# Minibinder mutations against a CinA family protein

The target was a CinA family protein from Ezakiella.

Target sequence: MDALDLICKEIVDTAIKKELTISTAESFTAGLIASSIARIPGASNVLYGGAVTYMVEAKTMFLGIPRDYINIHGVVSKNVANQMAIQIRKKTVSDFGIGTTGYAGPGEEAGHVFVSIADENKVYNLEMNLSLSRNMVRLTASKAVLKKLLSIIREV

Starting binder sequence: DDEDEIEEYVLTLRQTEDSPDSTKEREFTFRFRVPKGSNGAEIVDRLIESAVDLSEDDDDEADLFLDILGLDPDDEDIEIEITTTN

Predicted structure:
Amino acid sequence: MDALDLICKEIVDTAIKKELTISTAESFTAGLIASSIARIPGASNVLYGGAVTYMVEAKTMFLGIPRDYINIHGVVSKNVANQMAIQIRKKTVSDFGIGTTGYAGPGEEAGHVFVSIADENKVYNLEMNLSLSRNMVRLTASKAVLKKLLSIIREV
Amino acid sequence: DDEDEIEEYVLTLRQTEDSPDSTKEREFTFRFRVPKGSNGAEIVDRLIESAVDLSEDDDDEADLFLDILGLDPDDEDIEIEITTTN
Repeated sequence: MDALDLICKEIVDTAIKKELTISTAESFTAGLIASSIARIPGASNVLYGGAVTYMVEAKTMFLGIPRDYINIHGVVSKNVANQMAIQIRKKTVSDFGIGTTGYAGPGEEAGHVFVSIADENKVYNLEMNLSLSRNMVRLTASKAVLKKLLSIIREV
Repeated sequence: DDEDEIEEYVLTLRQTEDSPDSTKEREFTFRFRVPKGSNGAEIVDRLIESAVDLSEDDDDEADLFLDILGLDPDDEDIEIEITTTN
């Protein structure tokens, strides 16, 4: 079992015990976070569901984030990542929502990513600049937000 | 020639926790240089994981990261620079 599977196993086992649910709104990770949780037996009790909002319009259509808000703050921003987490959590009535947006690469902005977790009271954001290949950016960011999520649910 | 090729990894992590009463923020900057073919990506992965888990009680976070990763601060093939803001 690789490191991501171990993190997700701990998330699923802990979330089952504490009766917590998780939802995802993913851009550049494109379902990697939801898929990683879903690999774990028992995930059907934990992963409510989610949306892959890859294009800008999908963030408005699926999550209700206003186009003007995205234009003001930028599609790759702390603000948009936070709203993705907040809105998916509200729409699913789950305990935690995860949001991801960023530039996986290639290009000048490659590796600049934002990942967020929202619960009832708080929003946690990780902004990273990662000098890694496209798929390593997606993987590392997914591990980072899932490791953060695990630390959060352990305190619940 | 190939033995001397160096890869440089620069990464930053800014963590923010927003609540109705407060905002907490920490920022980490890591820079390290390793011979080509080293586990640079794995080091990045472990640095990020450690930073996400780090207690804010630690006064000397640079030495903590080196110790957690089992790295020698005197190793000339590995240079890590950590900057923390609170």

Every structure and binding outcome described here was computed rather than measured.

## Thr12Ser/Leu47Val/Asp53Asn

In the binder, strand residue Thr12 hydrogen-bonded to target Asn129, helical Leu47 made no stable contact, and loop residue Asp53 formed a salt bridge with target Lys147. The predicted result was a neutral change, and the starting design was retained. Ser12 preserved the bonds to Asn129, while Asn53 traded the salt bridge for a hydrogen bond to target Ser151, perhaps an even exchange.

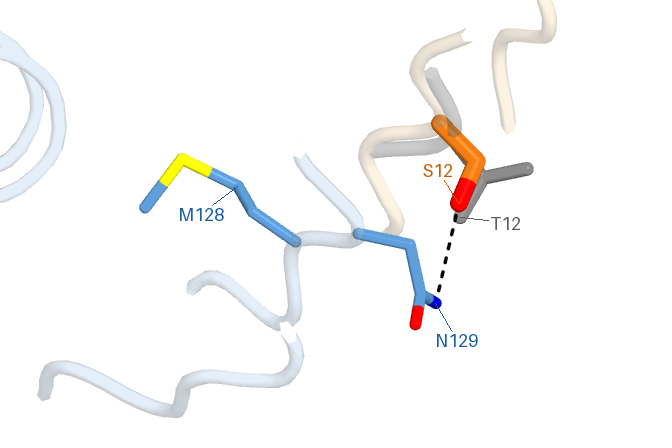
Thr12Ser beside target Met128 and Asn129, with the old side chain gray, the new one orange and target residues blue. These views use one predicted model apiece and draw its polar contacts as dashes; a bond that most other predictions lack is treated as absent in the text.

## Leu11Tyr/Glu17Tyr/Ser19Val

Along the binder's first strand, Leu11 rested on target Leu130, Glu17 met target Lys122 and Tyr124, and Ser19 grazed the target. This variant behaved as a severely compromised binder in the prediction. It could not be placed reliably, although losing the Glu17 salt bridge to Lys122 may have contributed.

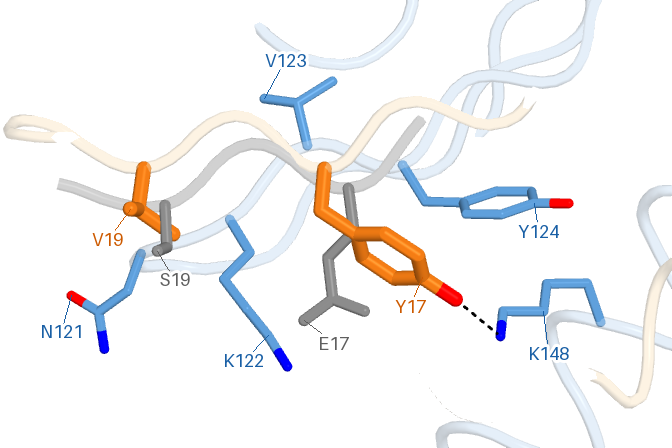
Glu17Tyr and Ser19Val near target Asn121, Lys122 and Tyr124.

## Leu11His/Glu49Lys

Binder Leu11 contacted target Leu130, and helical Glu49 paired with target Lys147. Once mutated, the binder was expected to grip far more loosely than the best design so far. His11 kept its packing and bonded to the backbone of target Ser131, but Lys49 lost contact and the binder shifted. Repulsion from the target's lysines was a plausible cause.

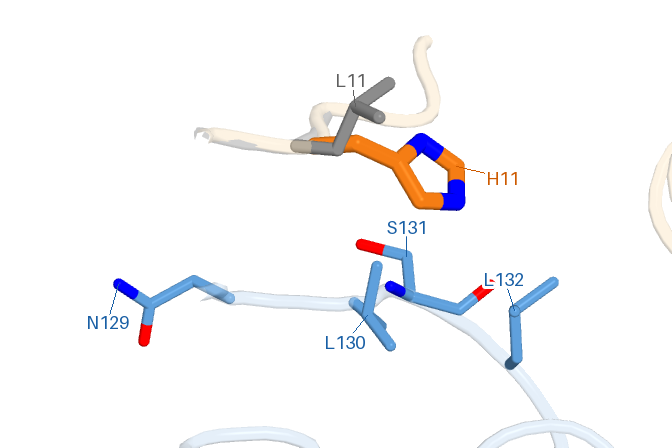
Leu11His beside target Leu130 and Ser131.

## Leu11Trp/Pro20Thr/Ala41Met

Besides Leu11, these mutations replaced binder Pro20, which brushed target Asn121, and Ala41, which brushed target Leu132 and Met136. The model suggested that they greatly hindered recognition. No dependable binding mode emerged, leaving the cause unresolved.

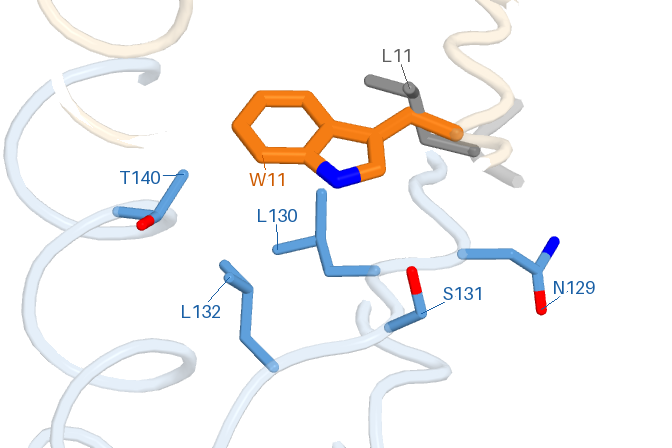
Leu11Trp near target Leu130 and Leu132.

## Leu13Phe/Arg14Ala/Glu49His

Binder Leu13 lay against target Leu126 and Met128, while Arg14 and Glu49 formed salt bridges with target Glu127 and Lys147, respectively. According to the structural model, the mutations sharply decreased binding. The complex was too uncertain to interpret, but removing these charge pairs while enlarging a hydrophobic contact residue was probably costly.

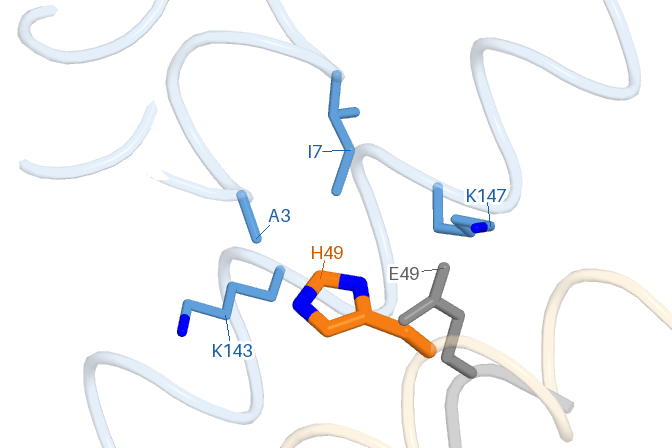
Glu49His near target Lys143 and Lys147.

## Glu8Ala/Leu11Tyr

Binder Glu8 had no lasting target contact, whereas Leu11 touched target Leu130. There was reason to expect weaker binding from this pair. Tyr11 still reached Leu130 and Ala8 stayed clear, so the contacts did not explain the decline.

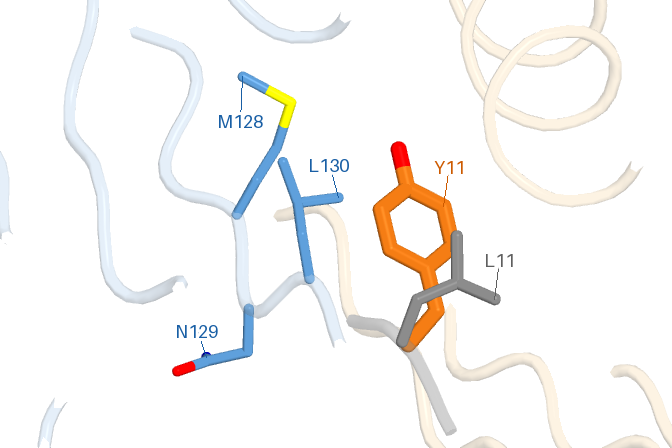
Leu11Tyr beside target Met128, Asn129 and Leu130.

## Leu13Met/Asp18Ile/Val52Glu

Binder Leu13 covered target Leu126 and Met128, Asp18 paired with target Lys78, and helical Val52 leaned on target Lys147 and Lys148. The predicted outcome was a major setback. Met13 reached only Met128, Ile18 lost the salt bridge, and Glu52 disengaged. Binder Ile48 also left target Met128 and Leu130, suggesting that the hydrophobic center had loosened.

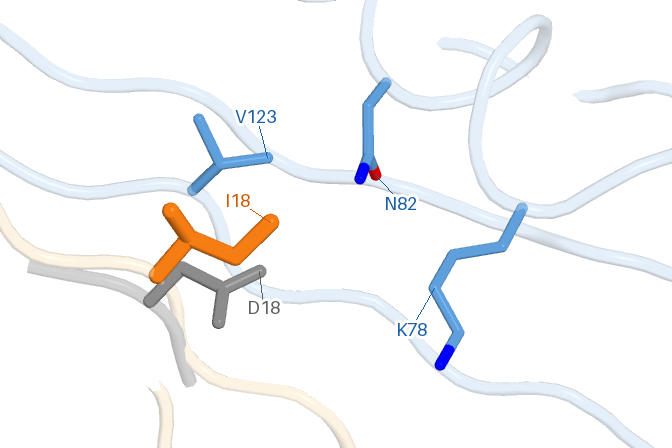
Asp18Ile near target Lys78, Asn82 and Val123.

## Val10Ile/Asp18Asn/Ile48Pro

Binder Val10 skimmed target Asn129 and Ser131, Asp18 paired with target Lys78, and Ile48 nestled against target Met128 and Leu130. The variant was modelled as a much poorer binder. Asn18 retained only its backbone bond to target Val123, Pro48 made no stable contact, and the binder moved. Proline lacks a backbone amide hydrogen and may have distorted the helix.

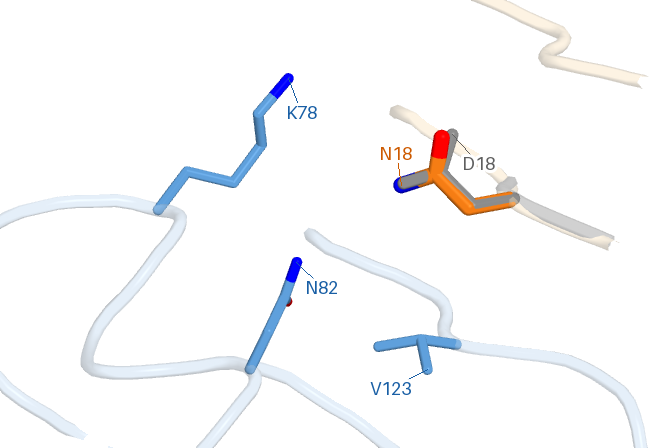
Asp18Asn near target Lys78, Asn82 and Val123.

## Leu13Lys/Val52Ile

Binder Leu13 sat on target Leu126 and Met128, and Val52 on target Lys147 and Lys148. With both replaced, the predicted grip was far looser. No reliable arrangement was found, possibly because lysine brought a charge into a hydrophobic patch.

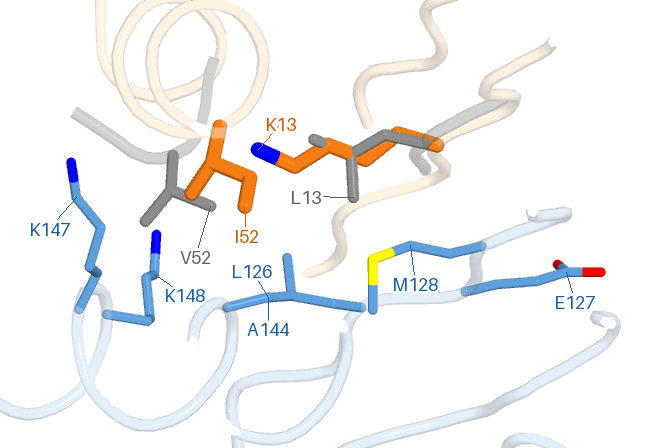
Val52Ile and Leu13Lys near target Leu126, Met128, Lys147 and Lys148.

## Leu13Phe/Asp18Ser

These mutations altered binder Leu13, over target Leu126 and Met128, and Asp18, the partner of target Lys78. The model indicated that recognition was strongly hindered. Phe13 kept both neighbors, but Ser18 lost the salt bridge, the binder shifted, and its Gln15 and Ile48 lost packing. The larger ring may have pushed the surfaces apart.

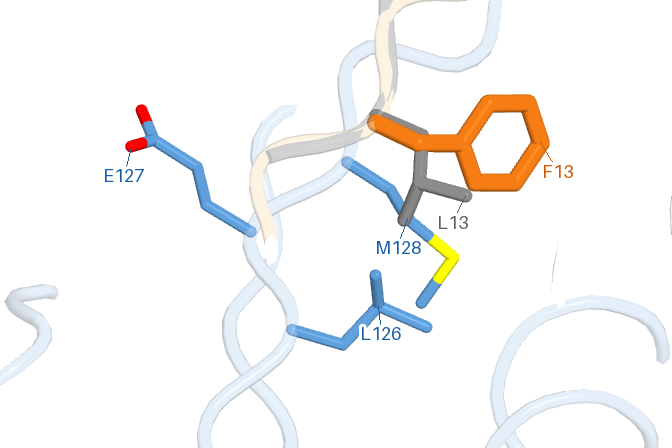
Leu13Phe beside target Leu126 and Met128.

## Thr12Ser/Ala41Glu

Binder Thr12 bonded to target Asn129, and helical Ala41 only just reached target Leu132 and Met136. In the structural model, the pair increased binding, and this became the best design so far. Ser12 preserved the existing bonds. Glu41 lay along Leu132 and Met136 and hydrogen-bonded to the side chain and backbone of target Ser133, while binder Asp45 gained a bond to target Thr140. The longer side chain plausibly anchored the helix, although neither mutation was tested alone.

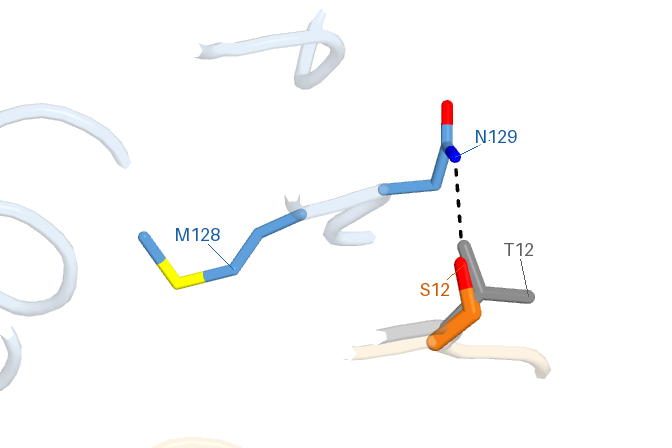
Thr12Ser beside target Met128 and Asn129.

## Val10Ala/Gln15Ile/Ile48His

In the updated binder, Val10 made a backbone bond to target Ser131, Gln15 contacted target Leu126 and Lys148, and Ile48 touched target Met128, Leu130 and Thr140. Binding was expected to become much weaker with these mutations. All the new residues made only glancing contact, and the binder was displaced. Histidine was probably a poor fit for the largely nonpolar site of Ile48.

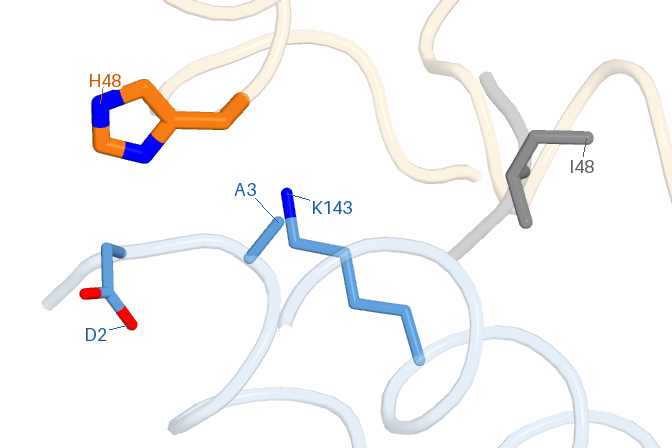
Ile48His near target Asp2, Ala3 and Lys143, with the old binder superimposed on the new pose.

## Gln15Val/Glu49Gln/Asp53Asn

Binder Gln15 rested on target Leu126 and bonded to target Lys148. Glu49 formed salt bridges with target Lys143 and Lys147, and Asp53 with Lys147. The prediction was an improvement, and these mutations were carried forward with Thr12Ser/Ala41Glu.

Val15 kept the Leu126 contact, which binder Val52 now shared. Gln49 hydrogen-bonded to the target backbone at Thr140 and Ala144, and Asn53 did so at Lys147. Unlike carboxylates, amides can donate hydrogen bonds to backbone carbonyls, which may have outweighed the lost salt bridges. Individual contributions were not separated.

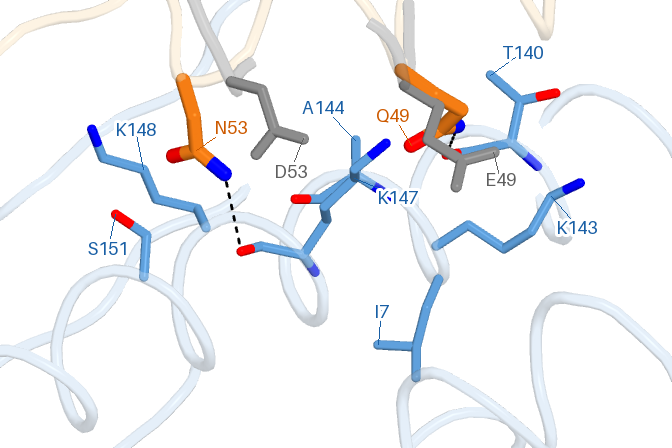
Glu49Gln and Asp53Asn near target Thr140, Lys143, Ala144, Lys147 and Lys148.

## Tyr9Ile/Leu11Ile

Binder Tyr9 and Leu11 now lay at the fringe, lightly touching target Ser131 and Asn129, respectively. The variant behaved as a compromised binder in the model. Ile11 gained packing with target Leu130 and Ser131, but binder Gln49 lost its bonds to target Thr140 and Ala144. That distant loss may have mattered more than the local gain.

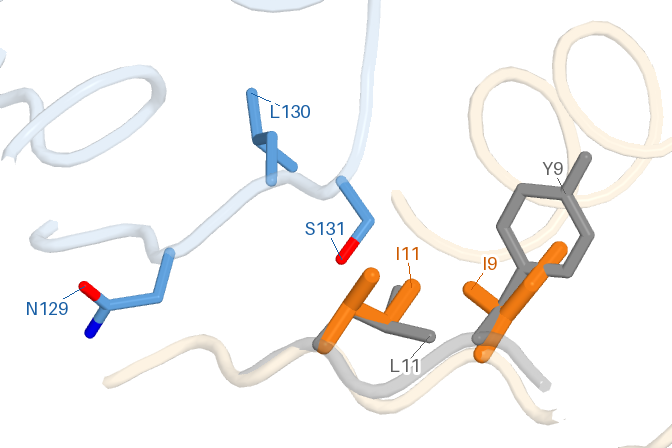
Leu11Ile and Tyr9Ile beside target Asn129, Leu130 and Ser131.

## Leu11Ile/Asn39Gly/Gly70Asp

Binder Leu11 grazed target Asn129, while loop residues Asn39 and Gly70 had no persistent contacts. The mutated binder was predicted to grip about as tightly as the best design so far, which was retained. Ile11 reached target Leu130, but binder Ile48 left target Met128, perhaps offsetting the gain.

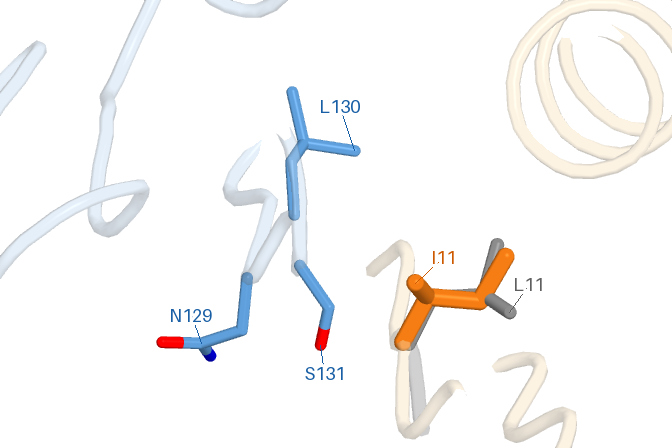
Leu11Ile beside target Asn129, Leu130 and Ser131.

## Val10Lys/Leu11Ile

Binder Val10 bonded through its backbone to target Ser131, and Leu11 brushed target Asn129. The model suggested that these mutations left recognition essentially unaffected, and they were not adopted. Lys10 kept the bond, as a backbone interaction would allow, and Ile11 remained peripheral.

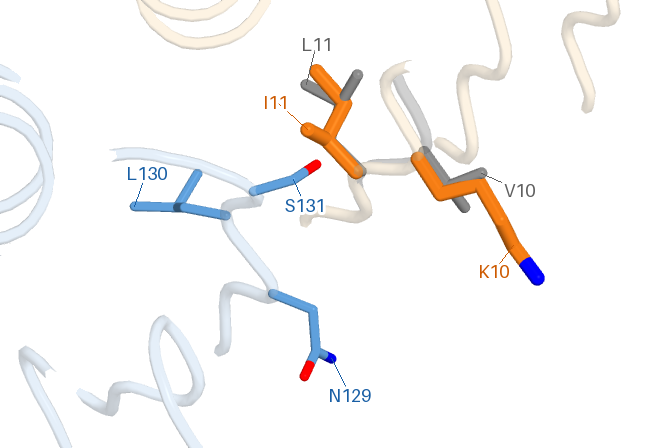
Val10Lys and Leu11Ile beside target Asn129, Leu130 and Ser131.

## The resulting design

The best design overall carried Thr12Ser/Gln15Val/Ala41Glu/Glu49Gln/Asp53Asn. Its interface was modelled with confidence, and it was predicted to bind better than the starting design.

Final binder sequence: DDEDEIEEYVLSLRVTEDSPDSTKEREFTFRFRVPKGSNGEEIVDRLIQSAVNLSEDDDDEADLFLDILGLDPDDEDIEIEITTTN

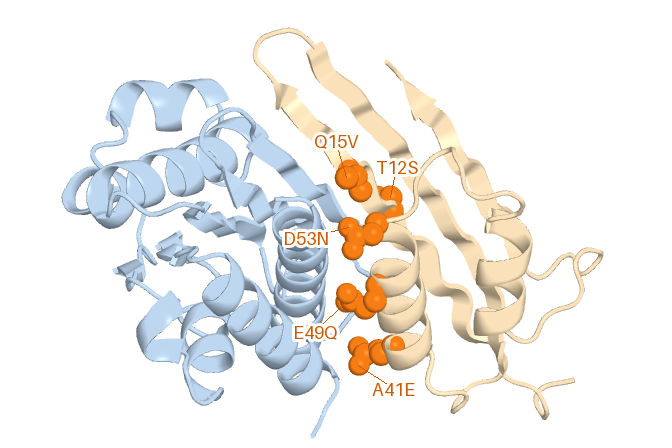
The final complex, with the target pale blue, the binder pale orange and the mutated side chains as orange spheres.

## What the target wants from a binder

The predictions favored a binder strand paired with the target backbone from Val123 to Asn129, through binder positions 12, 14, 16 and 18. Position 12 accepted either serine or threonine. Binder Arg14, Glu17 and Asp18 supplied charges complementary to target Glu127, Lys122 and Lys78. At the center, aliphatic side chains at binder positions 13, 15, 44, 48 and 52 covered target Leu126, Met128, Leu130 and Leu132.

Along the binder helix, the predictions favored glutamate at 41 to reach target Ser133 and aspartate at 45 to meet target Thr140 and Lys143. Neutral amides at 49 and in the loop at 53 suited the backbone of the facing target helix.

The predictions argued against replacing binder Leu13, Asp18 or Ile48, placing lysine or histidine at 49, or putting an aromatic ring at 11. Because mutations always came in groups, these preferences remained inferences about individual positions.